# Reading a nanobody interface on a DUF3297 domain, one replacement at a time

The target is a DUF3297 domain-containing protein from Pseudoalteromonas.

Target sequence: MTDNSKPDIPNMLSINPRSPHYNEEVLKHDIGVRFNDKERNDVEEYCISEGWIKVAHPKARDRRGQPLLIKSKGTVEVFYR

Starting nanobody, numbered sequentially along the chain shown: DVQLVESGGGLVQPGGSLRLSCAASESLSRFNYMAWYRQGPGEQRELVAVINRAGSTNYADSVKGRFTISRDNAKNMVYLLMSNLRPEDTAVYYCNRGSGSPWGQGTQVTVSS

In silico complex, binder last:
């Protein structure tokens, strides 16, 4: 007996395993994110209801030496491929 | 589109070691997270290890102390050093940038006596 159902993609999701919004059961599938109607491949975290994404700055670091996250407000859509 | 190609799998005896490689078609420095996943026979895909651009790592409990993820941004490579392999590590191993990419063919690791 196999369960082919994919879980509902959550309102908020992070690819950071240390985040409370990390969800391996979703991330093990092939996920797409659109921001302002353009597909993105650099999104670390999103929130649909609040309308934002976070992406890591290519060079800048925070005080803990981790890549600095940049938040951008806009329309977020998520889907399974 | 970034292309990720896995290699280095093979047949190995229990207790053995393998190093998997993932070659990227463009600079890895633009991607914060890189990860290895695996899918065993009849199983769902599971996260094995993840590394961010700063070198911070996280591992599945089942592989802690045995597997080491690393990345070489200058060579556009991600590696998974697997030690003390067990039959339950038998799987197809996939490299992924942690979000949204299509999954490739992977590389097969078989641990059998």
């Amino acid at each position: 007996m196999t369960d082919n159902s994919k879980p509902d993609i959550p309102n908020m999701l992070s690819i950071n395993p240390r985040s409370p919004h990390y969800n391996e059961e979703v991330l093990k599938h092939d996920i797409g994110v659109r921001f302002n109607d353009k597909e993105r491949n650099d999104v670390e975290e999103y929130c649909i209801s609040e309308g934002w994404i976070k992406v890591a700055h290519p060079k800048a670091r925070d005080r803990r030496g981790q890549p600095l996250l940049i938040k951008s407000k806009g329309t977020v859509e998520v889907f399974y491929r | 589109d970034v292309q990720l190609v896995e290699s280095g799998g093979g047949l190995v005896q229990p207790g053995g070691s393998l190093r998997l490689s993932c070659a990227a078609s463009e600079s890895l420095s633009r991607f914060n997270y890189m990860a290895w996943y695996r899918q065993g026979p009849g199983e769902q895909r599971e996260l094995v290890a993840v590394i961010n651009r700063a070198g911070s790592t996280n591992y599945a409990d089942s592989v802690k102390g045995r597997f080491t993820i690393s990345r070489d941004n200058a060579k556009n490579m991600v590696y998974l050093l697997m030690s003390n392999l067990r039959p339950e590590d038998t799987a197809v191993y996939y490299c992924n940038r942690g979000s949204g990419s299509p999954w490739g063919q992977g590389t097969q690791v078989t641990v059998s006596s």

The structures described here, and the direction of every change in binding, were predicted by computation; none has been confirmed by measurement.

## Round 1: P102H

Relative to the baseline, here the starting nanobody, P102H was predicted to make the interaction with the target weaker. Residue 102 sits near the end of CDR3. The binder's P102 had no steady contact with the target, so little was there to lose, and the model could not place H102 with any confidence. The contacts therefore do not explain the drop. The baseline kept P102.

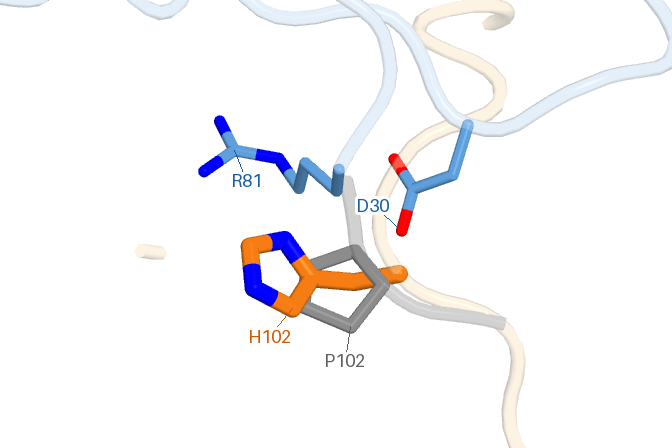
Close-up of P102H, with the variant laid onto the earlier design's pose: old side chain gray, new one orange, target residues D30 and R81 blue. Only one of the repeated predictions is pictured each time, with dashes for its possible hydrogen bonds; the description keeps to bonds found in a majority of the models.

## Round 2: R30W + Y33D

With the starting design still the baseline, R30W + Y33D was predicted to lower affinity for the target. Both positions are in CDR1. The binder's R30 had hydrogen-bonded to the target's N41, while Y33 packed against I15, N16 and E44 and hydrogen-bonded to N16. Neither W30 nor D33 could be placed reliably. One likely factor is the loss of the tyrosine ring, since a small, charged aspartate cannot cover I15 in the same way. The two replacements came together, so their shares cannot be separated. Neither was carried forward.

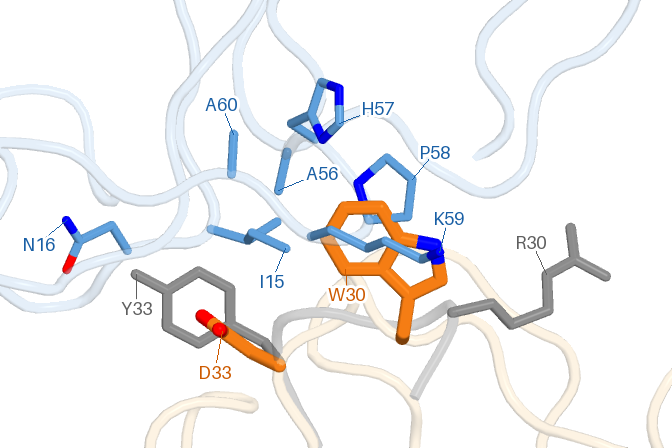
Close-up of R30W + Y33D, with the variant laid onto the earlier design's pose, near target residues I15, N16, A56, H57, P58, K59 and A60.

## Round 3: R53W + S56N

When introduced into the binder, R53W + S56N was predicted to have about no effect on binding. Both residues are in CDR2. R53 had hydrogen-bonded to the backbone of the target's H57 and packed on P58 and P67; W53 lay instead against R64, G65 and Q66. S56 had only grazed the target, whereas N56 hydrogen-bonded to R18 and packed on it. The binder also shifted as a whole: L47 and V50 picked up new contacts, while N32 lost its packing on A56 and N52 its hydrogen bond to Q66. Gains and losses may simply have offset each other. The baseline stayed the starting design.

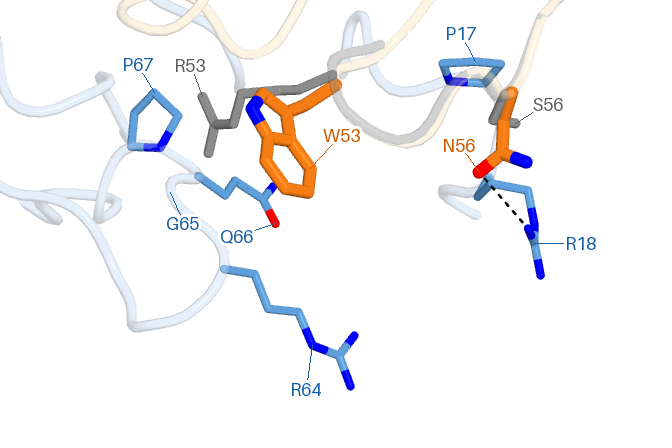
Close-up of R53W + S56N, with the old binder laid onto the new pose, near target residues P17, R18, R64, G65, Q66 and P67.

## Round 4: S99I + P102H

As a result of S99I + P102H, affinity was predicted to increase by a large margin. Both positions are in CDR3. S99 had made only slight contact with the target's I15, I31 and V43. I99 packed on L13, I15, V33, V43 and Y46, and its backbone paired with that of V43. H102 now packed on R81. Nearby in the framework, R45 and W103 gained hydrogen bonds to the backbone of K28 and H29. The natural inference is that a greasy side chain suits this greasy patch far better than a small polar one. P102H alone had been predicted to weaken binding in round 1, which points towards I99, but S99I was not modelled alone. Both replacements entered the baseline.

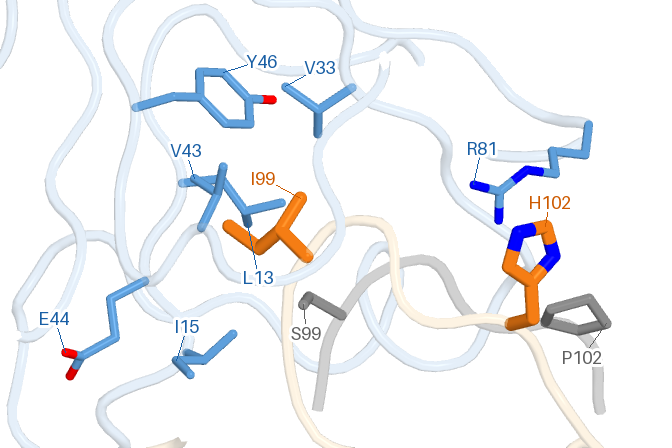
Close-up of S99I + P102H near target residues L13, I15, V33, V43, E44, Y46 and R81.

## Round 5: N32P + G98L

Upon N32P + G98L, the complex with the target was predicted to form much less readily. In the new baseline, N32 in CDR1 hydrogen-bonded to the target's E44 and packed on E44 and P67. G98 in CDR3 made only slight contact with I15 and V43. Neither P32 nor L98 had a dependable position in the model. Proline has no polar side-chain group to replace asparagine's bond to E44, which may be part of the loss, but the contribution of L98 is unknown. The baseline kept N32 and G98.

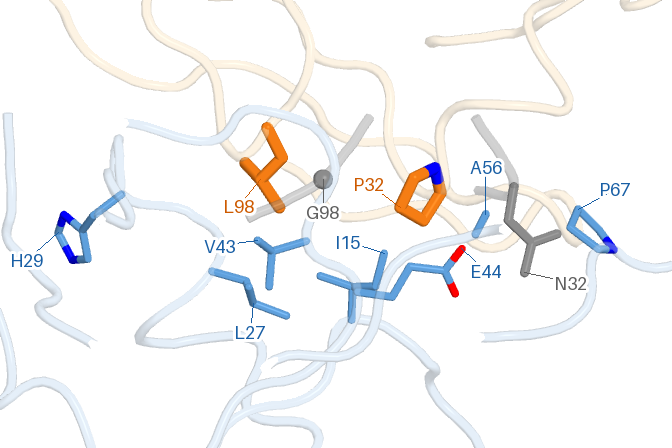
Close-up of N32P + G98L near target residues I15, L27, H29, V43, E44, A56 and P67.

## Round 6: Y33L + A54Y

Relative to the baseline, Y33L + A54Y was predicted to make the interaction with the target much weaker. Y33 packed on the target's I15, N16, P17 and E44 and hydrogen-bonded to N16. A54, in CDR2, lightly touched R61, G65 and Q66. The model gave no trustworthy placement for either new side chain. Leucine is greasy but has neither the ring nor the hydroxyl of tyrosine, a plausible source of loss, though the bulky Y54 may also have contributed. Y33 and A54 stayed in the baseline.

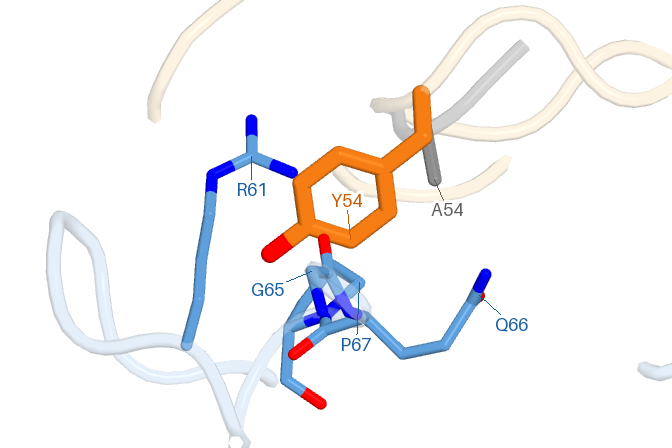
Close-up of A54Y, with the variant laid onto the earlier design's pose, near target residues R61, G65, Q66 and P67.

## Round 7: A54S + H102P

With the round 4 design still the baseline, A54S + H102P was predicted to lower affinity for the target. S54 did add hydrogen bonds, to Q66 and to the backbone of G65. On the other side, P102 gave up the packing of H102 on R81 and only brushed N41. R30 lost its salt bridge with D42, and V50 its packing on P17, while R97 gained a hydrogen bond to N41. The lost contacts may have outweighed the new polar ones, but the pair does not show which replacement was responsible. The baseline was unchanged.

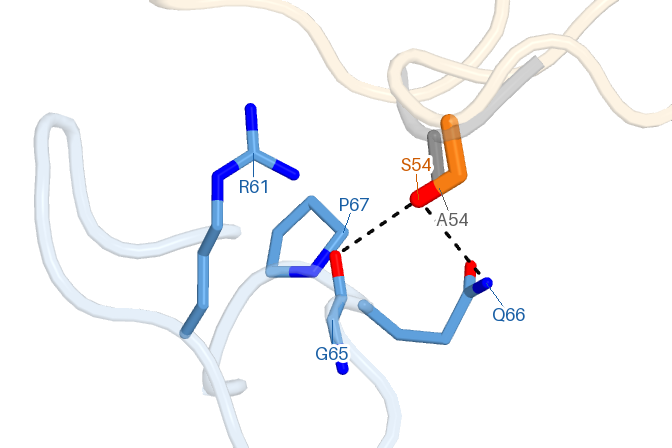
Close-up of A54S near target residues R61, G65, Q66 and P67.

## Round 8: R53W

When introduced into the binder alone, R53W was predicted to improve binding to the target. R53 had hydrogen-bonded to the backbone of the target's H57 and packed on P67. W53 gave up that bond and packed on both R61 and P67. Elsewhere, the backbone of S29 gained a hydrogen bond to R61 and R97 gained one to N41, while N32 lost its contacts with E44. A large, uncharged aromatic ring probably suits a site beside R61 better than a second positive charge does. W53 joined I99 and H102 in the baseline.

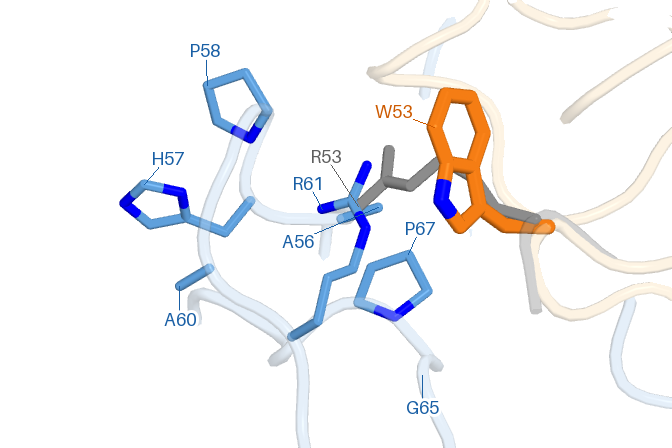
Close-up of R53W near target residues A56, H57, P58, A60, R61, G65 and P67.

## Round 9: Y33L + G100N

As a result of Y33L + G100N, affinity was predicted to decrease sharply. L33 kept its packing on the target's I15 and N16 but lost P17, E44 and the hydrogen bond to N16. G100, in CDR3, had used its backbone to bond with the backbone of I31 and with R81. N100 replaced those links with side-chain contacts to G32, V33, R40 and N41. I99 also lost its packing on V43. The missing tyrosine contacts and the missing backbone pairing could each have cost binding. The baseline kept Y33 and G100.

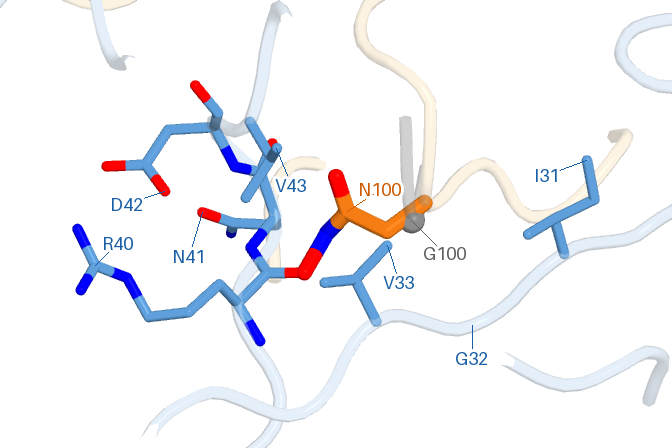
Close-up of G100N near target residues I31, G32, V33, R40, N41, D42 and V43.

## Round 10: Y33R

Upon Y33R, the complex with the target was predicted to form much less readily. This time the replacement stood alone. R33 formed a salt bridge with the target's E24 but packed only on I15, losing N16, P17 and E44. L47 lost its backbone hydrogen bond to E24, and N58 its packing on P17. The new salt bridge evidently did not compensate in the prediction, perhaps because a flexible charged chain is a poor substitute for an aromatic ring here. Y33 stayed.

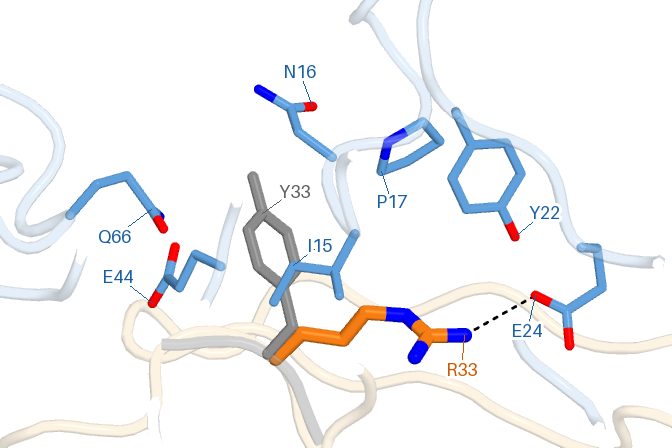
Close-up of Y33R near target residues I15, N16, P17, Y22, E24, E44 and Q66.

## Round 11: S29Q + G100D

Relative to the baseline, S29Q + G100D was predicted to make the interaction with the target weaker. In CDR1, Q29 kept the backbone hydrogen bond to the target's R61 and added packing on P58 and a bond to its backbone. In CDR3, D100 packed on V33, R40 and N41 but lost the backbone links of G100 to I31 and R81. I99 moved off I15 and onto L27. Losing the backbone links is a likely cost, though the pair leaves the effect of Q29 open. Neither replacement was kept.

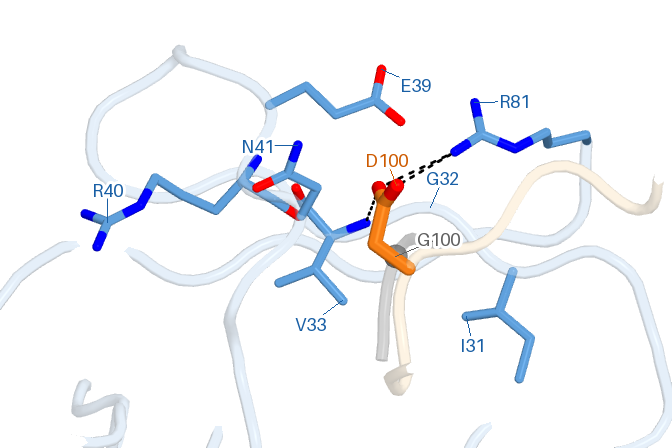
Close-up of G100D near target residues I31, G32, V33, E39, R40, N41 and R81.

## Round 12: G100D

With the round 8 design as the baseline, G100D alone was predicted to lower affinity for the target. D100 made many contacts, including hydrogen bonds to the backbone of N41, D42 and V43, and kept the backbone bond to R81. It lost the backbone pairing with I31, however, and its negative charge lay close to that of the target's D42. R97 also lost its hydrogen bond to N41. The lost pairing with I31, seen with every replacement modelled so far at this glycine, may explain much of the drop. The baseline kept G100.

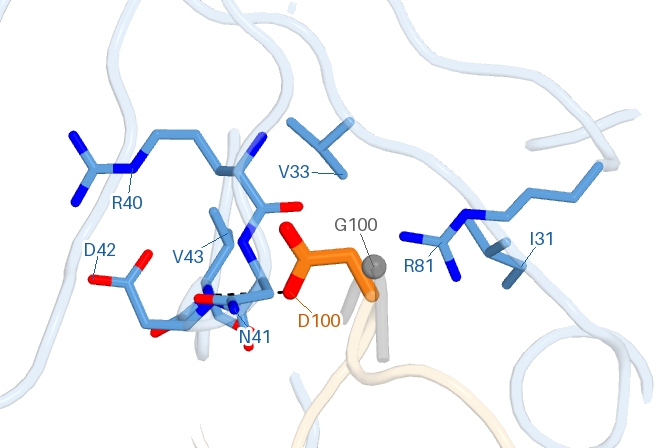
Close-up of G100D near target residues I31, V33, R40, N41, D42, V43 and R81.

## Round 13: N32M

When introduced into the binder, N32M was predicted to impair binding to the target severely. N32 in this baseline packed only on the target's P67. M32 touched more: E44, Q66, P67 and L69, with a backbone hydrogen bond to E44. Yet Y33 lost its packing on E44, W53 on R61 and R97 on N41. A greasy side chain may be ill suited to a spot beside polar E44 and Q66. The baseline kept N32.

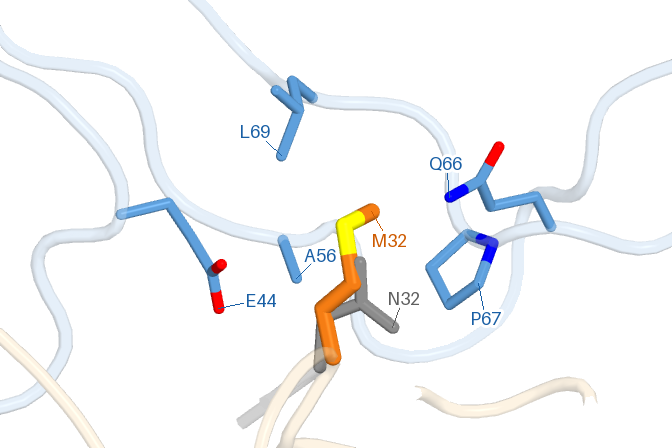
Close-up of N32M near target residues E44, A56, Q66, P67 and L69.

## Round 14: F31G

As a result of F31G, affinity was predicted to decrease. F31, in CDR1, packed on the target's D42; G31 had no side chain with which to do so and made no steady contact. N32 gained bonds and packing at E44, but S29 lost its backbone bond to R61, and R97 its contacts with N41. The simplest inference is that the phenylalanine's surface was missed. F31 remained in the baseline.

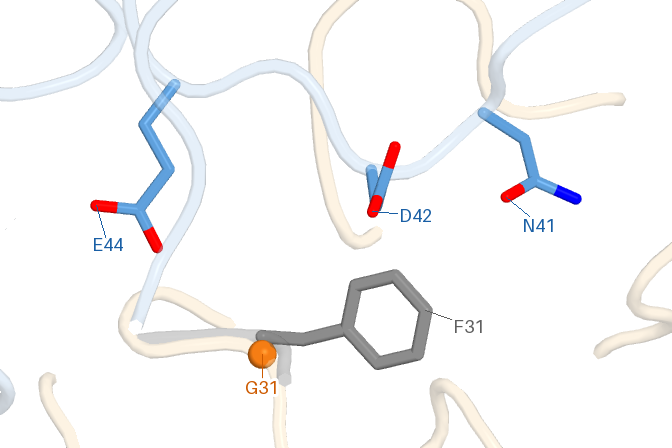
Close-up of F31G near target residues N41, D42 and E44.

## Round 15: W53R + G98L

Upon W53R + G98L, the complex with the target was predicted to form much less readily. R53 regained the hydrogen bond to the backbone of the target's H57 and still packed on P67, but its charge sat close to that of R61. L98 packed on D42. S29 lost its backbone bond to R61, Y33 its packing on E44, and R45 its bond to the backbone of K28. Two positive charges side by side are a likely part of the cost; that of L98 cannot be separated. W53 and G98 stayed.

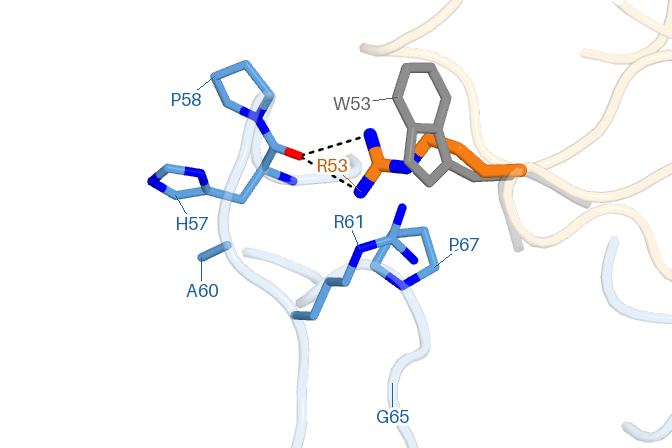
Close-up of W53R near target residues H57, P58, A60, R61, G65 and P67.

## Round 16: I99E + H102P

Relative to the baseline, I99E + H102P was predicted to make the interaction with the target much weaker. I99 filled the patch formed by the target's L13, I15, V33, V43 and Y46, and H102 bonded to E39 and R81. Neither E99 nor P102 settled into a position the model could support. A charged glutamate is a poor match for a greasy patch, which probably accounts for some of the loss, although H102P came with it. The baseline was unchanged.

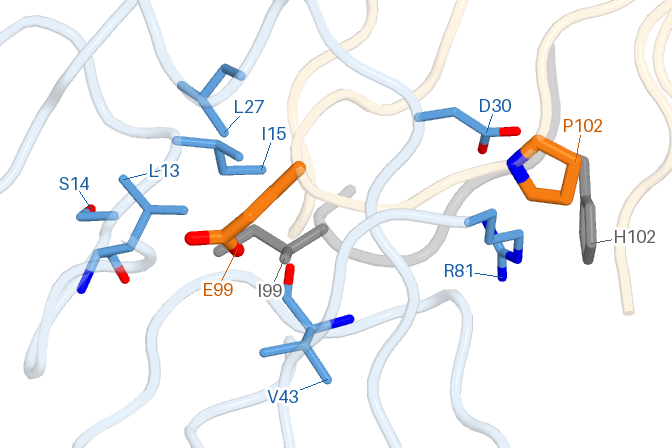
Close-up of I99E + H102P, with the variant laid onto the earlier design's pose, near target residues L13, S14, I15, L27, D30, V43 and R81.

## Round 17: S56Q + R97T

With the round 8 design as the baseline, S56Q + R97T was predicted to raise affinity for the target. S56, in CDR2, had no steady contact, and Q56 only skimmed Q66. R97, in CDR3, had hydrogen-bonded to N41 and its backbone and packed on it; T97 gave up nearly all of that. D1 and S101 now packed on N41 instead. These modest exchanges do not clearly explain the gain, nor which replacement produced it. Both entered the baseline.

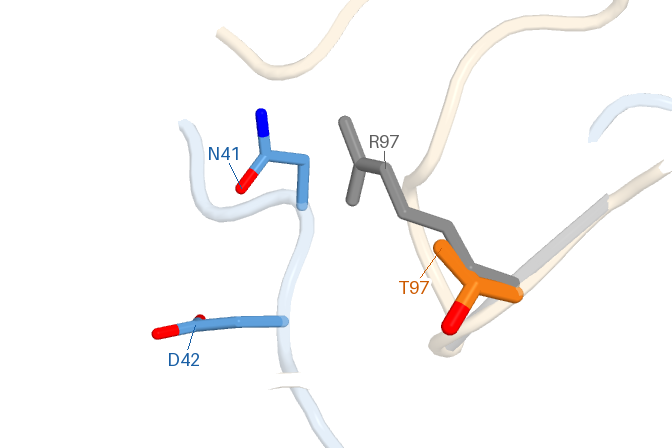
Close-up of R97T near target residues N41 and D42.

## Round 18: I99E + G100D

When introduced into the binder, I99E + G100D was predicted to impair binding to the target severely. I99 had packed on L13, I15, L27, V33, V43 and Y46, and G100 had made its backbone bonds to I31 and R81. Neither new side chain could be modelled in a reliable position. A charge in place of isoleucine is again a likely cause, with D100 possibly adding to it. Neither was carried forward.

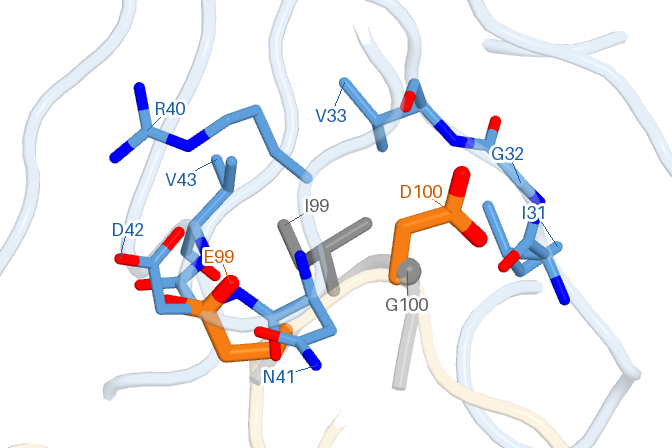
Close-up of I99E + G100D, with the variant laid onto the earlier design's pose, near target residues I31, G32, V33, R40, N41, D42 and V43.

## The final design

The best design overall is the one from round 17. It carries R53W, S56Q, R97T, S99I and P102H, and its predicted binding is far stronger than that of the starting nanobody.

Final sequence: DVQLVESGGGLVQPGGSLRLSCAASESLSRFNYMAWYRQGPGEQRELVAVINWAGQTNYADSVKGRFTISRDNAKNMVYLLMSNLRPEDTAVYYCNTGIGSHWGQGTQVTVSS

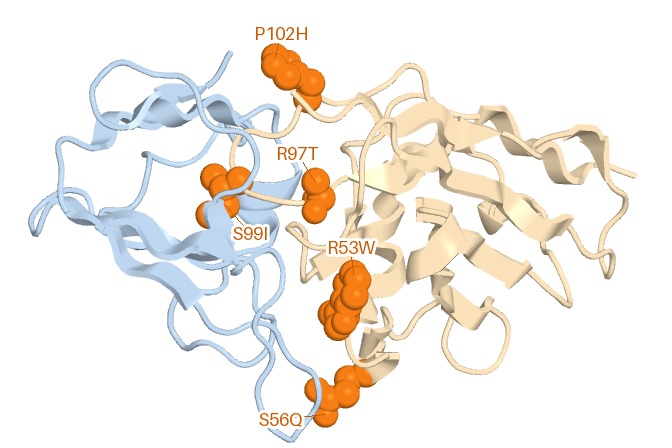
The whole final complex, with the target pale blue, the binder pale orange and the side chains that differ from the start shown as orange spheres.

## What this target wants from a binder

The predictions favor a greasy side chain at binder position 99, where isoleucine meets the target's L13, I15, L27, V33, V43 and Y46. Glutamate there went with large predicted losses, both times alongside another replacement. Next to it, position 100 is best left as glycine, whose backbone pairs with I31; aspartate alone was predicted to weaken binding.

In CDR1, tyrosine at 33 looks hard to replace. Arginine alone was predicted to be much worse, and aspartate and leucine fared badly in pairs. The ring covers I15 and P17 while the side chain bonds to N16. Position 32 favors a small polar asparagine over greasy methionine, and position 31 favors phenylalanine over glycine.

In CDR2, position 53 favors tryptophan against R61 and P67, and a positive charge beside R61 is best avoided. The evidence is good but not uniform, since the same tryptophan brought no predicted gain when paired with S56N in the starting design.

Other lessons are looser. Leucine at 98 appeared only in pairs that were predicted to do much worse, so glycine is the cautious choice. Histidine at 102 can reach R81, but its predicted value seems to depend on its surroundings: it did not help the starting design alone, yet it belonged to the strongly favored pair with I99. Threonine at 97 and glutamine at 56 were favored only together. The framework contacts with E24 and K28, made by Y37, Q44, R45, L47 and W103, were never varied, so their importance remains an open question.